# Side-chain substitutions in a minibinder against cytochrome c-551

The target is cytochrome c-551 from Pseudomonadota.

Target sequence: MRHVLKGLATAAALMLSAAAQAGNPAPDEAGAMALLKESKCLTCHSVDKKKDGPAYIEVAKKYRGKADAEAKLTLWVSKKHTVEIDGEEEEHGMVKTRDAGRISNLVRWILSH

Starting binder sequence: SSKEEAEEFKKEFDKMVDNIPSSEPSEEFIQAANELFMKEFDKFIKEVKKLPPEEAKEVMEILDDFVFKMSLIMHLQGLNGSREEFLAKWRALQ

Here is the predicted structure of the unmutated complex.
């Protein structure tokens, strides 16, 4: 088992390094808003004002011009995290879907700002 | 044990996700990486099939998140055919 898992780990690293995107459809804002509500993201985020989390405009600025932005953000929102808010560690939620199209649509909508 | 080995793999993978290098890979590199990944995944599937059912279930539970995340990467790369094959192979273990 261990030998096969080492080969798989090497191949996974190459896939992550190859995380460029194919041509992208324009984001569906209604679909993005639905997922934000289902996942309760708007408790801590808004489009244009910082709350407990950064505004989505600021998230988009952070990633602007980076080829790996979509992959990093897609994986970020799909994983539970510990984040620091006001000097304290808190658990960051993840999107409440496993549908890749819905996840990528939300990420593209965030990055469109 | 197979459980411990899967847990070590998952920890390593999680570190990779946290440290994705910035790159602009060619389409040729994307295809080659996907082909290698699918070959290594086939080897992994063969090894899981050799396990007793209870051990296979533990391994699959530990690595379900890995499979999910790699399926997202394939989606972003536009590799829809590979993604469906990948997920079908995972589902067939269940």
């Amino acid at each position: 088992m261990r030998h096969v898992l080492k080969g798989l780990a090497t191949a996974a690293a190459l896939m992550l390094s190859a995380a460029a995107q194919a041509g992208n459809p324009a984001p569906d804002e209604a679909g993005a808003m639905a997922l934000l509500k289902e996942s309760k993201c708007l408790t801590c985020h808004s489009v244009d004002k910082k709350k407990d989390g950064p505004a989505y405009i600021e998230v988009a600025k952070k990633y602007r011009g980076k080829a790996d932005a979509e992959a990093k953000l897609t994986l970020w929102v799909s994983k539970k995290h510990t984040v620091e808010i006001d000097g304290e560690e808190e658990e960051h939620g993840m999107v409440k879907t496993r549908d890749a199209g819905r996840i990528s649509n939300l990420v593209r909508w965030i990055l469109s700002h | 044990s197979s459980k411990e080995e899967a847990e070590e793999f998952k920890k390593e993978f999680d570190k990779m996700v946290d440290n994705i290098p910035s790159s602009e890979p060619s389409e040729e590199f994307i295809q080659a990486a996907n082909e290698l990944f699918m070959k290594e995944f086939d080897k992994f599937i063969k090894e899981v099939k050799k396990l007793p059912p209870e051990e296979a279930k533990e391994v699959m539970e530990i690595l379900d998140d890995f499979v999910f995340k790699m399926s997202l990467i394939m989606h972003l790369q536009g590799l829809n055919g590979s993604r469906e094959e990948f997920l079908a192979k995972w589902r067939a273990l269940q």

Every structure described here, and every gain, loss or lack of change in binding, is a computed estimate rather than a measurement.

## Helices 1 and 2 and their connecting loop

The modeled complex suggests that p.Ser22Asp does not change binding relative to the starting binder, which remains the reference. Ser22, in the binder's loop, only grazes target Asp68. Aspartate makes a backbone hydrogen bond with that residue but also brings two negative charges together, and these effects may cancel.

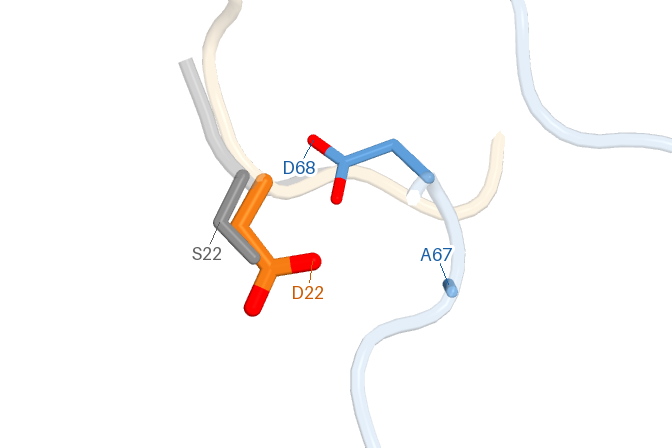
Binder p.Ser22Asp beside target Ala67 and Asp68, with the old side chain in gray, the new one in orange and target residues in blue. Throughout, dashed lines are the polar contacts of just the one model drawn; the text goes by what most predictions agree on, which may be fewer bonds.

In helix 2, p.Ile30Val has no predicted effect on binding and is not kept. Isoleucine brushes target Ala18 and Ala20, and valine only Ala18, so the shorter side chain probably gives up little.

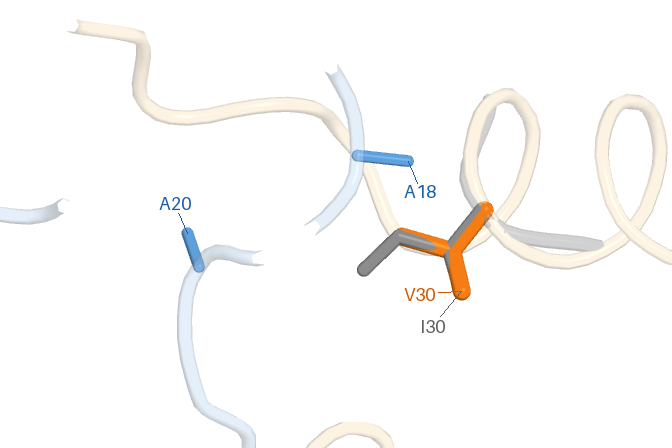
Binder p.Ile30Val with target Ala18 and Ala20.

With p.Phe9Ile in helix 1, predicted binding stays level, and the reference stands. Phenylalanine lies against target Leu5, Leu8 and Ala9, while isoleucine exchanges Leu8 for Lys6. This patch appears to accept a nonpolar side chain without an aromatic ring.

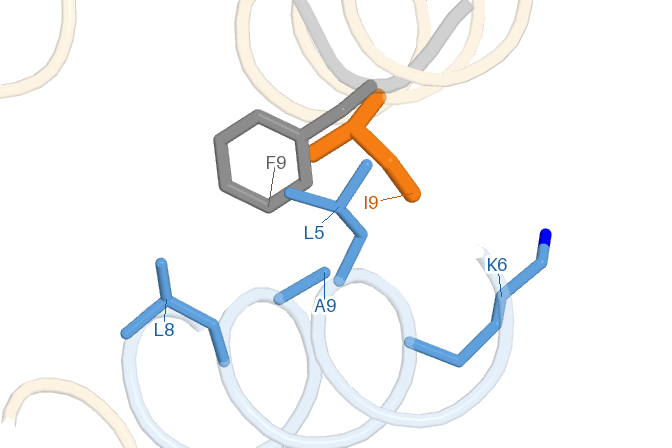
Binder p.Phe9Ile with target Leu5, Lys6, Leu8 and Ala9.

## The polar contacts of helix 3

The model indicates that p.Asp64Asn leaves binding unchanged, and it is not adopted. Aspartate forms a salt bridge with target Arg98, which the neutral asparagine hardly reaches. The bridge seems to contribute little, as is common where water competes for charged groups.

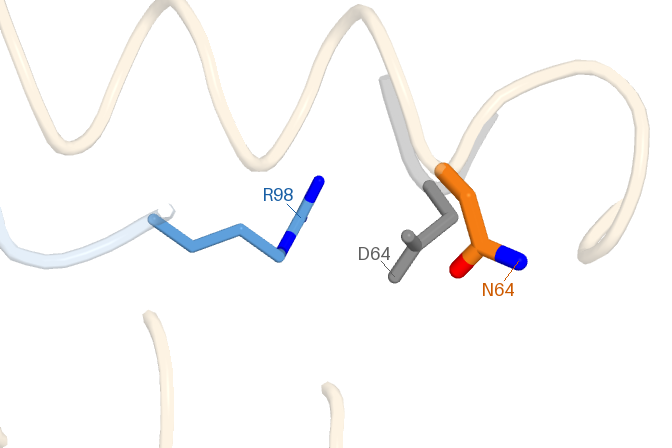
Binder p.Asp64Asn with target Arg98.

The substitution p.Lys69Gln improves predicted binding and gives a new reference. Lysine rests against target Leu75 and Lys79, placing positive charge beside positive charge. Glutamine still packs against Leu75 and adds hydrogen bonds to its backbone and to target Ser78. The gain plausibly reflects both these bonds and relief of repulsion. Nearby, binder Asp14 replaces Asp18 as the salt-bridge partner of target Lys79.

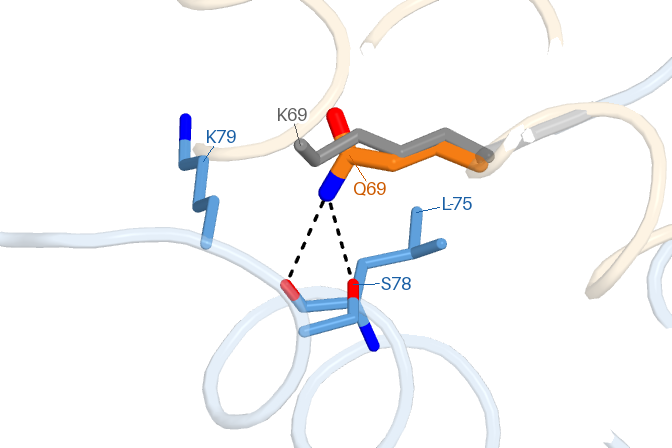
Binder p.Lys69Gln with target Leu75, Ser78 and Lys79.

## The loop and the far end of helix 2

When p.Ser22Asp is made in this reference, predicted binding stays put, and serine is retained. Aspartate turns glancing contacts into a hydrogen bond to the backbone of target Ala67 and packing against target Asp68. Charge repulsion from Asp68 may again offset the benefit.

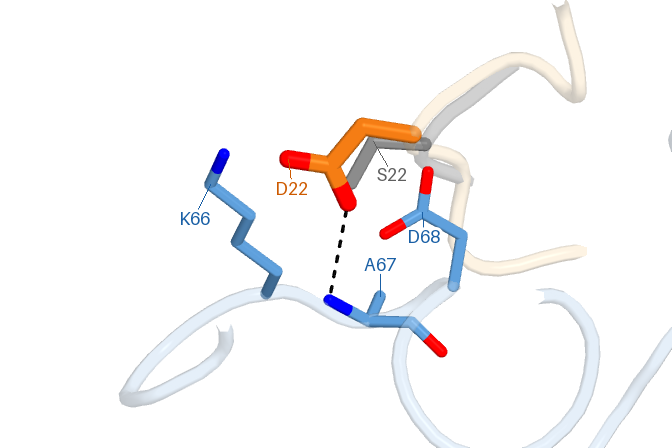
Binder p.Ser22Asp with target Lys66, Ala67 and Asp68.

Modeling suggests that p.Ile20Leu, also in the loop, does not alter binding, so it is set aside. Both isomers pack against target Leu16 and Lys72. Leucine also reaches target Ala71, but some packing elsewhere is lost, consistent with an even trade.

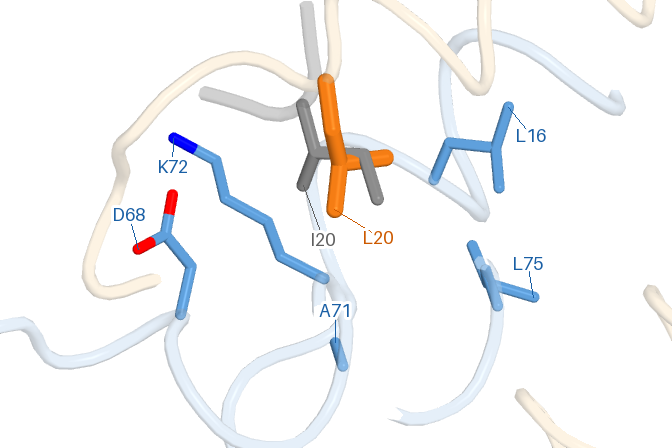
Binder p.Ile20Leu with target Leu16, Asp68, Ala71, Lys72 and Leu75.

In helix 2, p.Glu47Val has no effect on computed binding and is not carried forward. Valine covers target Met1 and Val4 just as glutamate does, which suggests that this contact depends on the side chain's carbon atoms more than its charge.

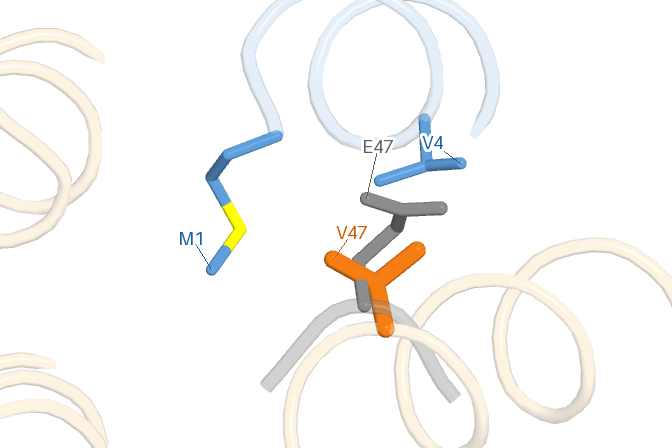
Binder p.Glu47Val with target Met1 and Val4.

## Contacts along the target's first helix and around helix 3

If p.Ser23Ile, p.Glu40Ser and p.His75Val are made together, predicted binding goes down, and the reference holds. In the loop, Ile23 packs against target Ser17 but lacks serine's hydrogen bond to its backbone. In helix 2, Ser40 retains target Leu8 but loses Gly7 and Ala11. In helix 3, Val75 cannot make histidine's hydrogen bonds to target Ser104 and the Ala100 backbone. Any of these losses could be responsible.

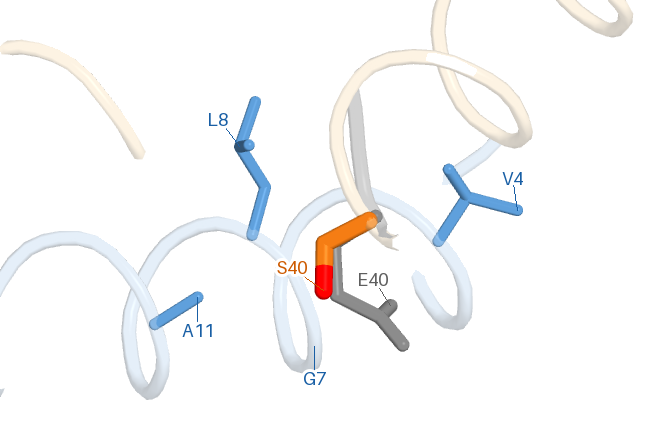
Binder p.Glu40Ser with target Val4, Gly7, Leu8 and Ala11.

The modeled complex shows no change in binding with p.Ala6Ser, which is not kept. Both residues merely skim target Leu5 from helix 1, and the added hydroxyl finds no partner on the target.

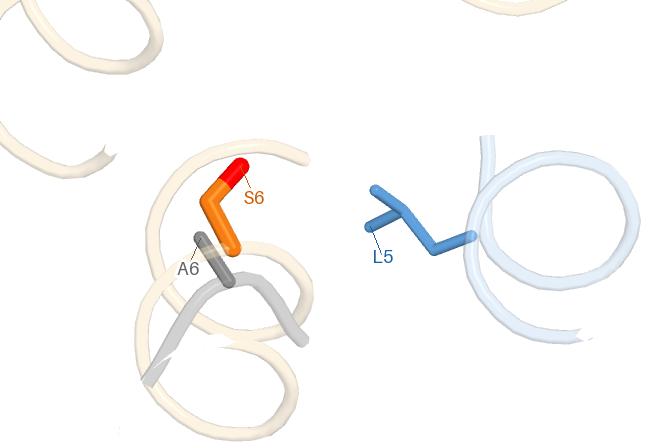
Binder p.Ala6Ser with target Leu5.

In helix 3, p.Leu76Phe greatly weakens predicted binding and is discarded. Leucine sits against target Glu70, Ala71 and Thr74. Phenylalanine keeps only Glu70 and lies instead against target Ala19 and Gln21, while neighboring binder Leu72 loses target Leu75. The rigid ring is probably too bulky for the space leucine fills.

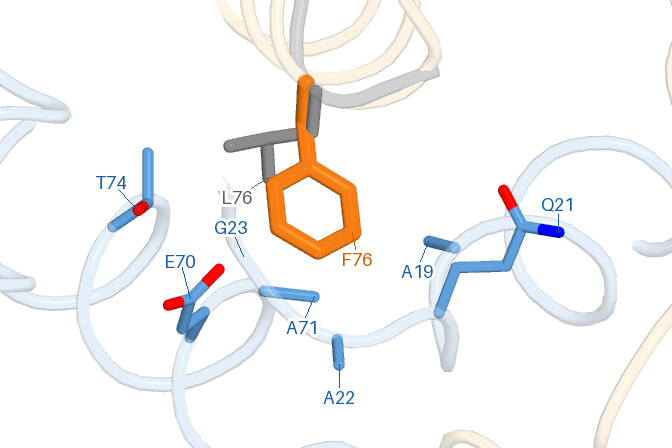
Binder p.Leu76Phe with target Ala19, Gln21, Ala22, Gly23, Glu70, Ala71 and Thr74.

With p.Phe9Leu, p.Ser22Asp and p.Ile30Thr combined, predicted binding goes up, and all three enter the reference. Leu9 keeps only target Ala9 from phenylalanine's contacts, and Thr30 meets target Ala18 as isoleucine does. Asp22 packs against target Lys66 and bonds to the Ala67 backbone, though it remains near Asp68. Elsewhere, binder Phe13 gains target Leu16, and binder Gln77 bonds to the backbone of target Met15. No substitution can be credited individually, particularly since Asp22 alone is neutral in the earlier trials.

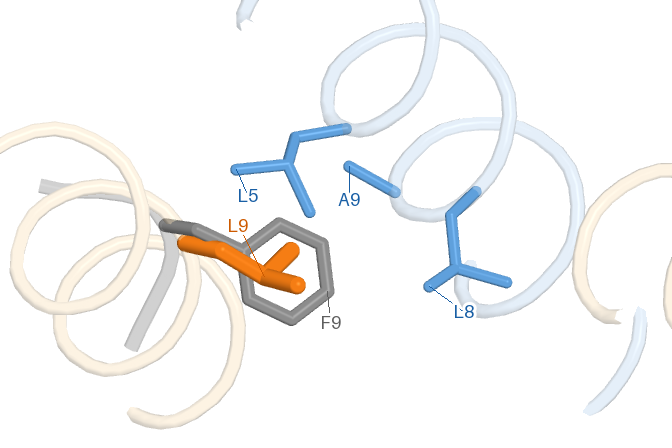
Binder p.Phe9Leu with target Leu5, Leu8 and Ala9.

The model suggests that p.Glu5Lys, p.Glu47Arg and p.Phe68Val together loosen binding sharply, so none is kept. In helix 1, Lys5 loses glutamate's salt bridge and backbone hydrogen bond with target Arg2 and puts a like charge beside it. Arg47 preserves the packing on target Met1 and Val4. In helix 3, Val68 keeps target Arg98 but loses Ser78 and Ile103, and binder Gln69 no longer bonds to Ser78. The charge reversal at position 5 and the missing ring are both plausible causes.

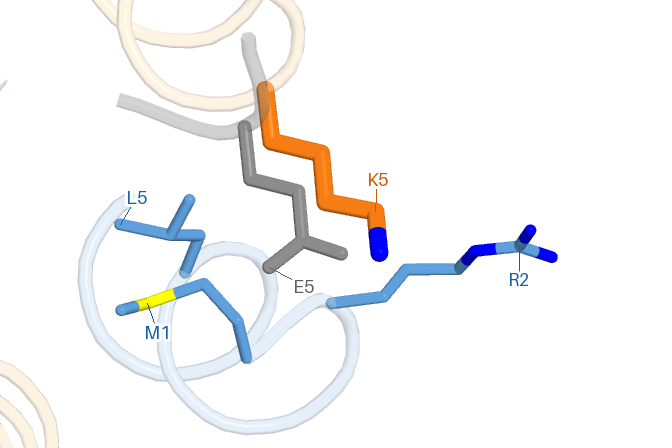
Binder p.Glu5Lys with target Met1, Arg2 and Leu5.

## The target-facing side of helix 3

The substitution p.Gln77Ile weakens predicted binding and is dropped. Glutamine hydrogen-bonds to the backbone of target Met15 and Ala18, whereas isoleucine only packs against Ala18 and Ala19. Backbone groups near the end of a helix often lack partners, which may explain why an amide suits this site better.

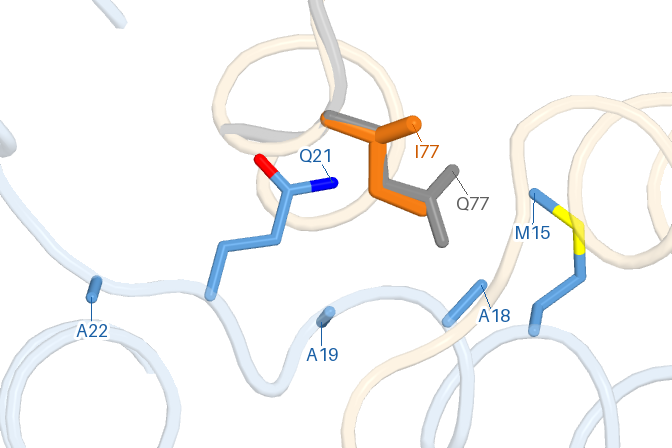
Binder p.Gln77Ile with target Met15, Ala18, Ala19, Gln21 and Ala22.

If p.Gln69Lys is made, predicted binding falls steeply, and glutamine stays. Lysine still lies against target Leu75 and Lys79, but the hydrogen bonds to the Leu75 backbone and Ser78 disappear. This reversal supports the earlier inference that the site prefers a neutral hydrogen-bonding group to a positive charge.

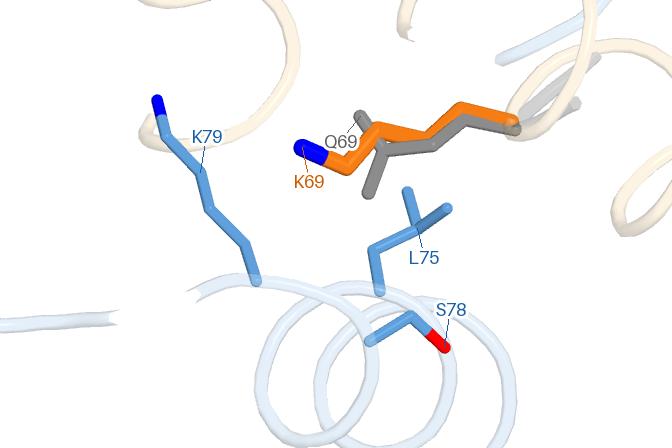
Binder p.Gln69Lys with target Leu75, Ser78 and Lys79.

Modeling indicates that p.Pro25Thr, p.His75Asn and p.Ser82Gly jointly loosen binding, leaving the reference in place. In the loop, Thr25 gives up proline's packing on target Ala18 and only brushes Ala19. Asn75 keeps the hydrogen bond to target Ser104 but not the one to the Ala100 backbone. Position 82, in helix 4, has no lasting target contact with either residue. Lost contacts or greater backbone flexibility could contribute, but this trial cannot separate them.

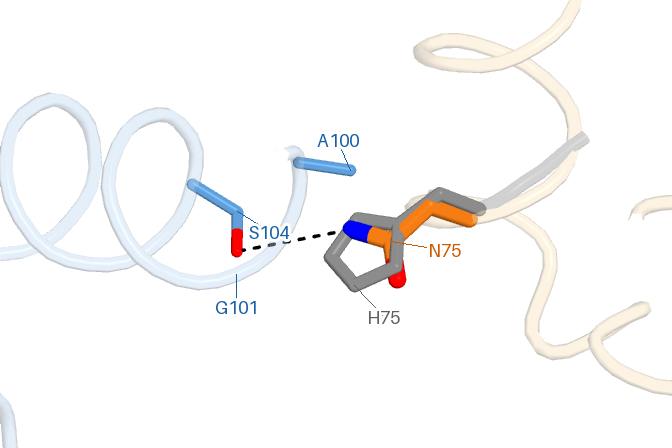
Binder p.His75Asn with target Ala100, Gly101 and Ser104.

## The surfaces around target Leu16 and Gln21

Together, p.Phe13Asp, p.Met16Trp and p.Ile20Leu strongly weaken predicted binding and are not adopted. In helix 1, Asp13 abandons phenylalanine's packing on target Ala12 and Leu16, and the larger Trp16 trades target Ala9 for Ala12. Leu20 loses target Ala71 but makes a backbone hydrogen bond with Lys72. Because Leu20 alone is neutral in an earlier reference, the charge or bulk introduced beside this nonpolar surface is the likelier cause.

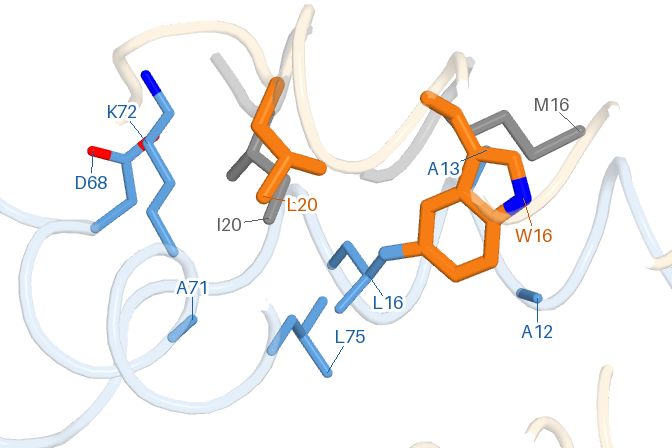
Binder p.Ile20Leu and p.Met16Trp with target Ala12, Ala13, Leu16, Asp68, Ala71, Lys72 and Leu75.

With p.Glu24Ile in the loop, predicted binding rises, and this design becomes the reference. Glutamate rests on target Ala67, while isoleucine packs against target Gln21 and Ala22. Binder Asp18 also gains a backbone hydrogen bond with target Lys72. The new packing, and perhaps the removal of a negative charge near target Asp68, may account for the gain.

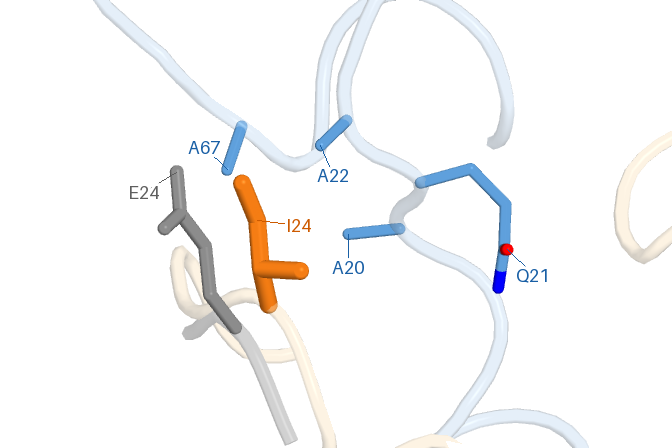
Binder p.Glu24Ile with target Ala20, Gln21, Ala22 and Ala67.

The model suggests that p.Ile24Gln, p.Phe41Arg and p.Leu72Arg together loosen binding severely, and the reference is retained. In the reference, Ile24 meets target Gln21 and Ala22, Phe41 in helix 2 covers target Leu8, and Leu72 in helix 3 nestles among target Thr74, Leu75, Ala100 and Ile103. The variant cannot be placed reliably on the target, so its contacts are unknown. Arginines at largely nonpolar sites are a plausible but unconfirmed cause.

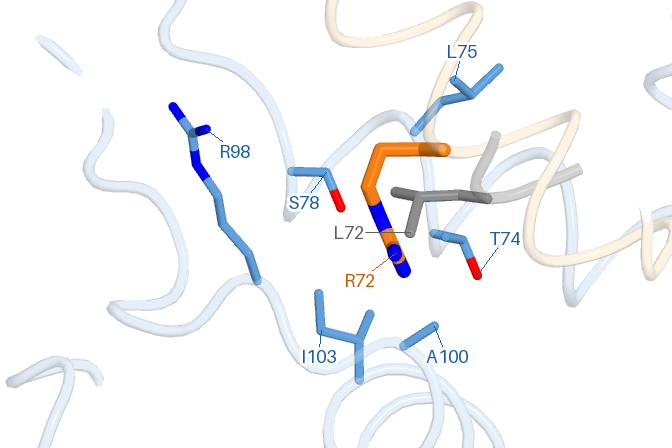
Binder p.Leu72Arg with target Thr74, Leu75, Ser78, Arg98, Ala100 and Ile103.

## The resulting complex

The best design overall carries p.Phe9Leu, p.Ser22Asp, p.Glu24Ile, p.Ile30Thr and p.Lys69Gln. It is predicted to bind far better than the starting binder, and its interface is modeled with confidence.

Final binder sequence: SSKEEAEELKKEFDKMVDNIPDSIPSEEFTQAANELFMKEFDKFIKEVKKLPPEEAKEVMEILDDFVFQMSLIMHLQGLNGSREEFLAKWRALQ

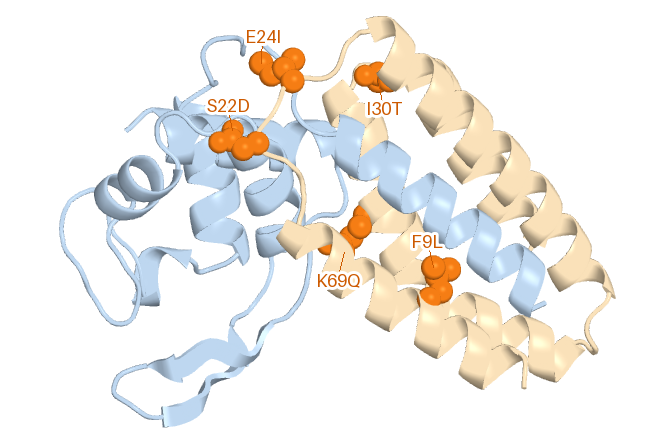
The whole final complex, with the target in pale blue, the binder in pale orange and side chains that differ from the start as orange spheres.

## What the target asks of a binder

The predictions favor a broad nonpolar surface against the target's first helix, supplied by binder Phe13, Met16, Phe37, Phe41, Phe44 and Met70, although none of these is tested alone. Binder Leu72, Ile73 and Leu76 extend this packing to the target helix bearing Ala71, Thr74 and Leu75.

Single substitutions give the clearest guidance. On the binder, the models prefer glutamine at 69 for hydrogen bonds to target Leu75 and Ser78, glutamine at 77 for the backbone of target Met15 and Ala18, leucine at 76 for its fit, and isoleucine at 24 against target Gln21 and Ala22. Combined substitutions suggest, less firmly, keeping binder Glu5 opposite target Arg2, Phe68 beside target Ser78 and Arg98, and His75 beside target Ala100 and Ser104. Binder positions 6, 9, 20, 30, 47 and 64 tolerate the modest changes tried singly.

The predictions disfavor positive charge at binder position 69, an aromatic ring at 76 and a nonpolar side chain at 77. More tentatively, they also argue against introducing charges at the nonpolar binder positions 13, 41 and 72.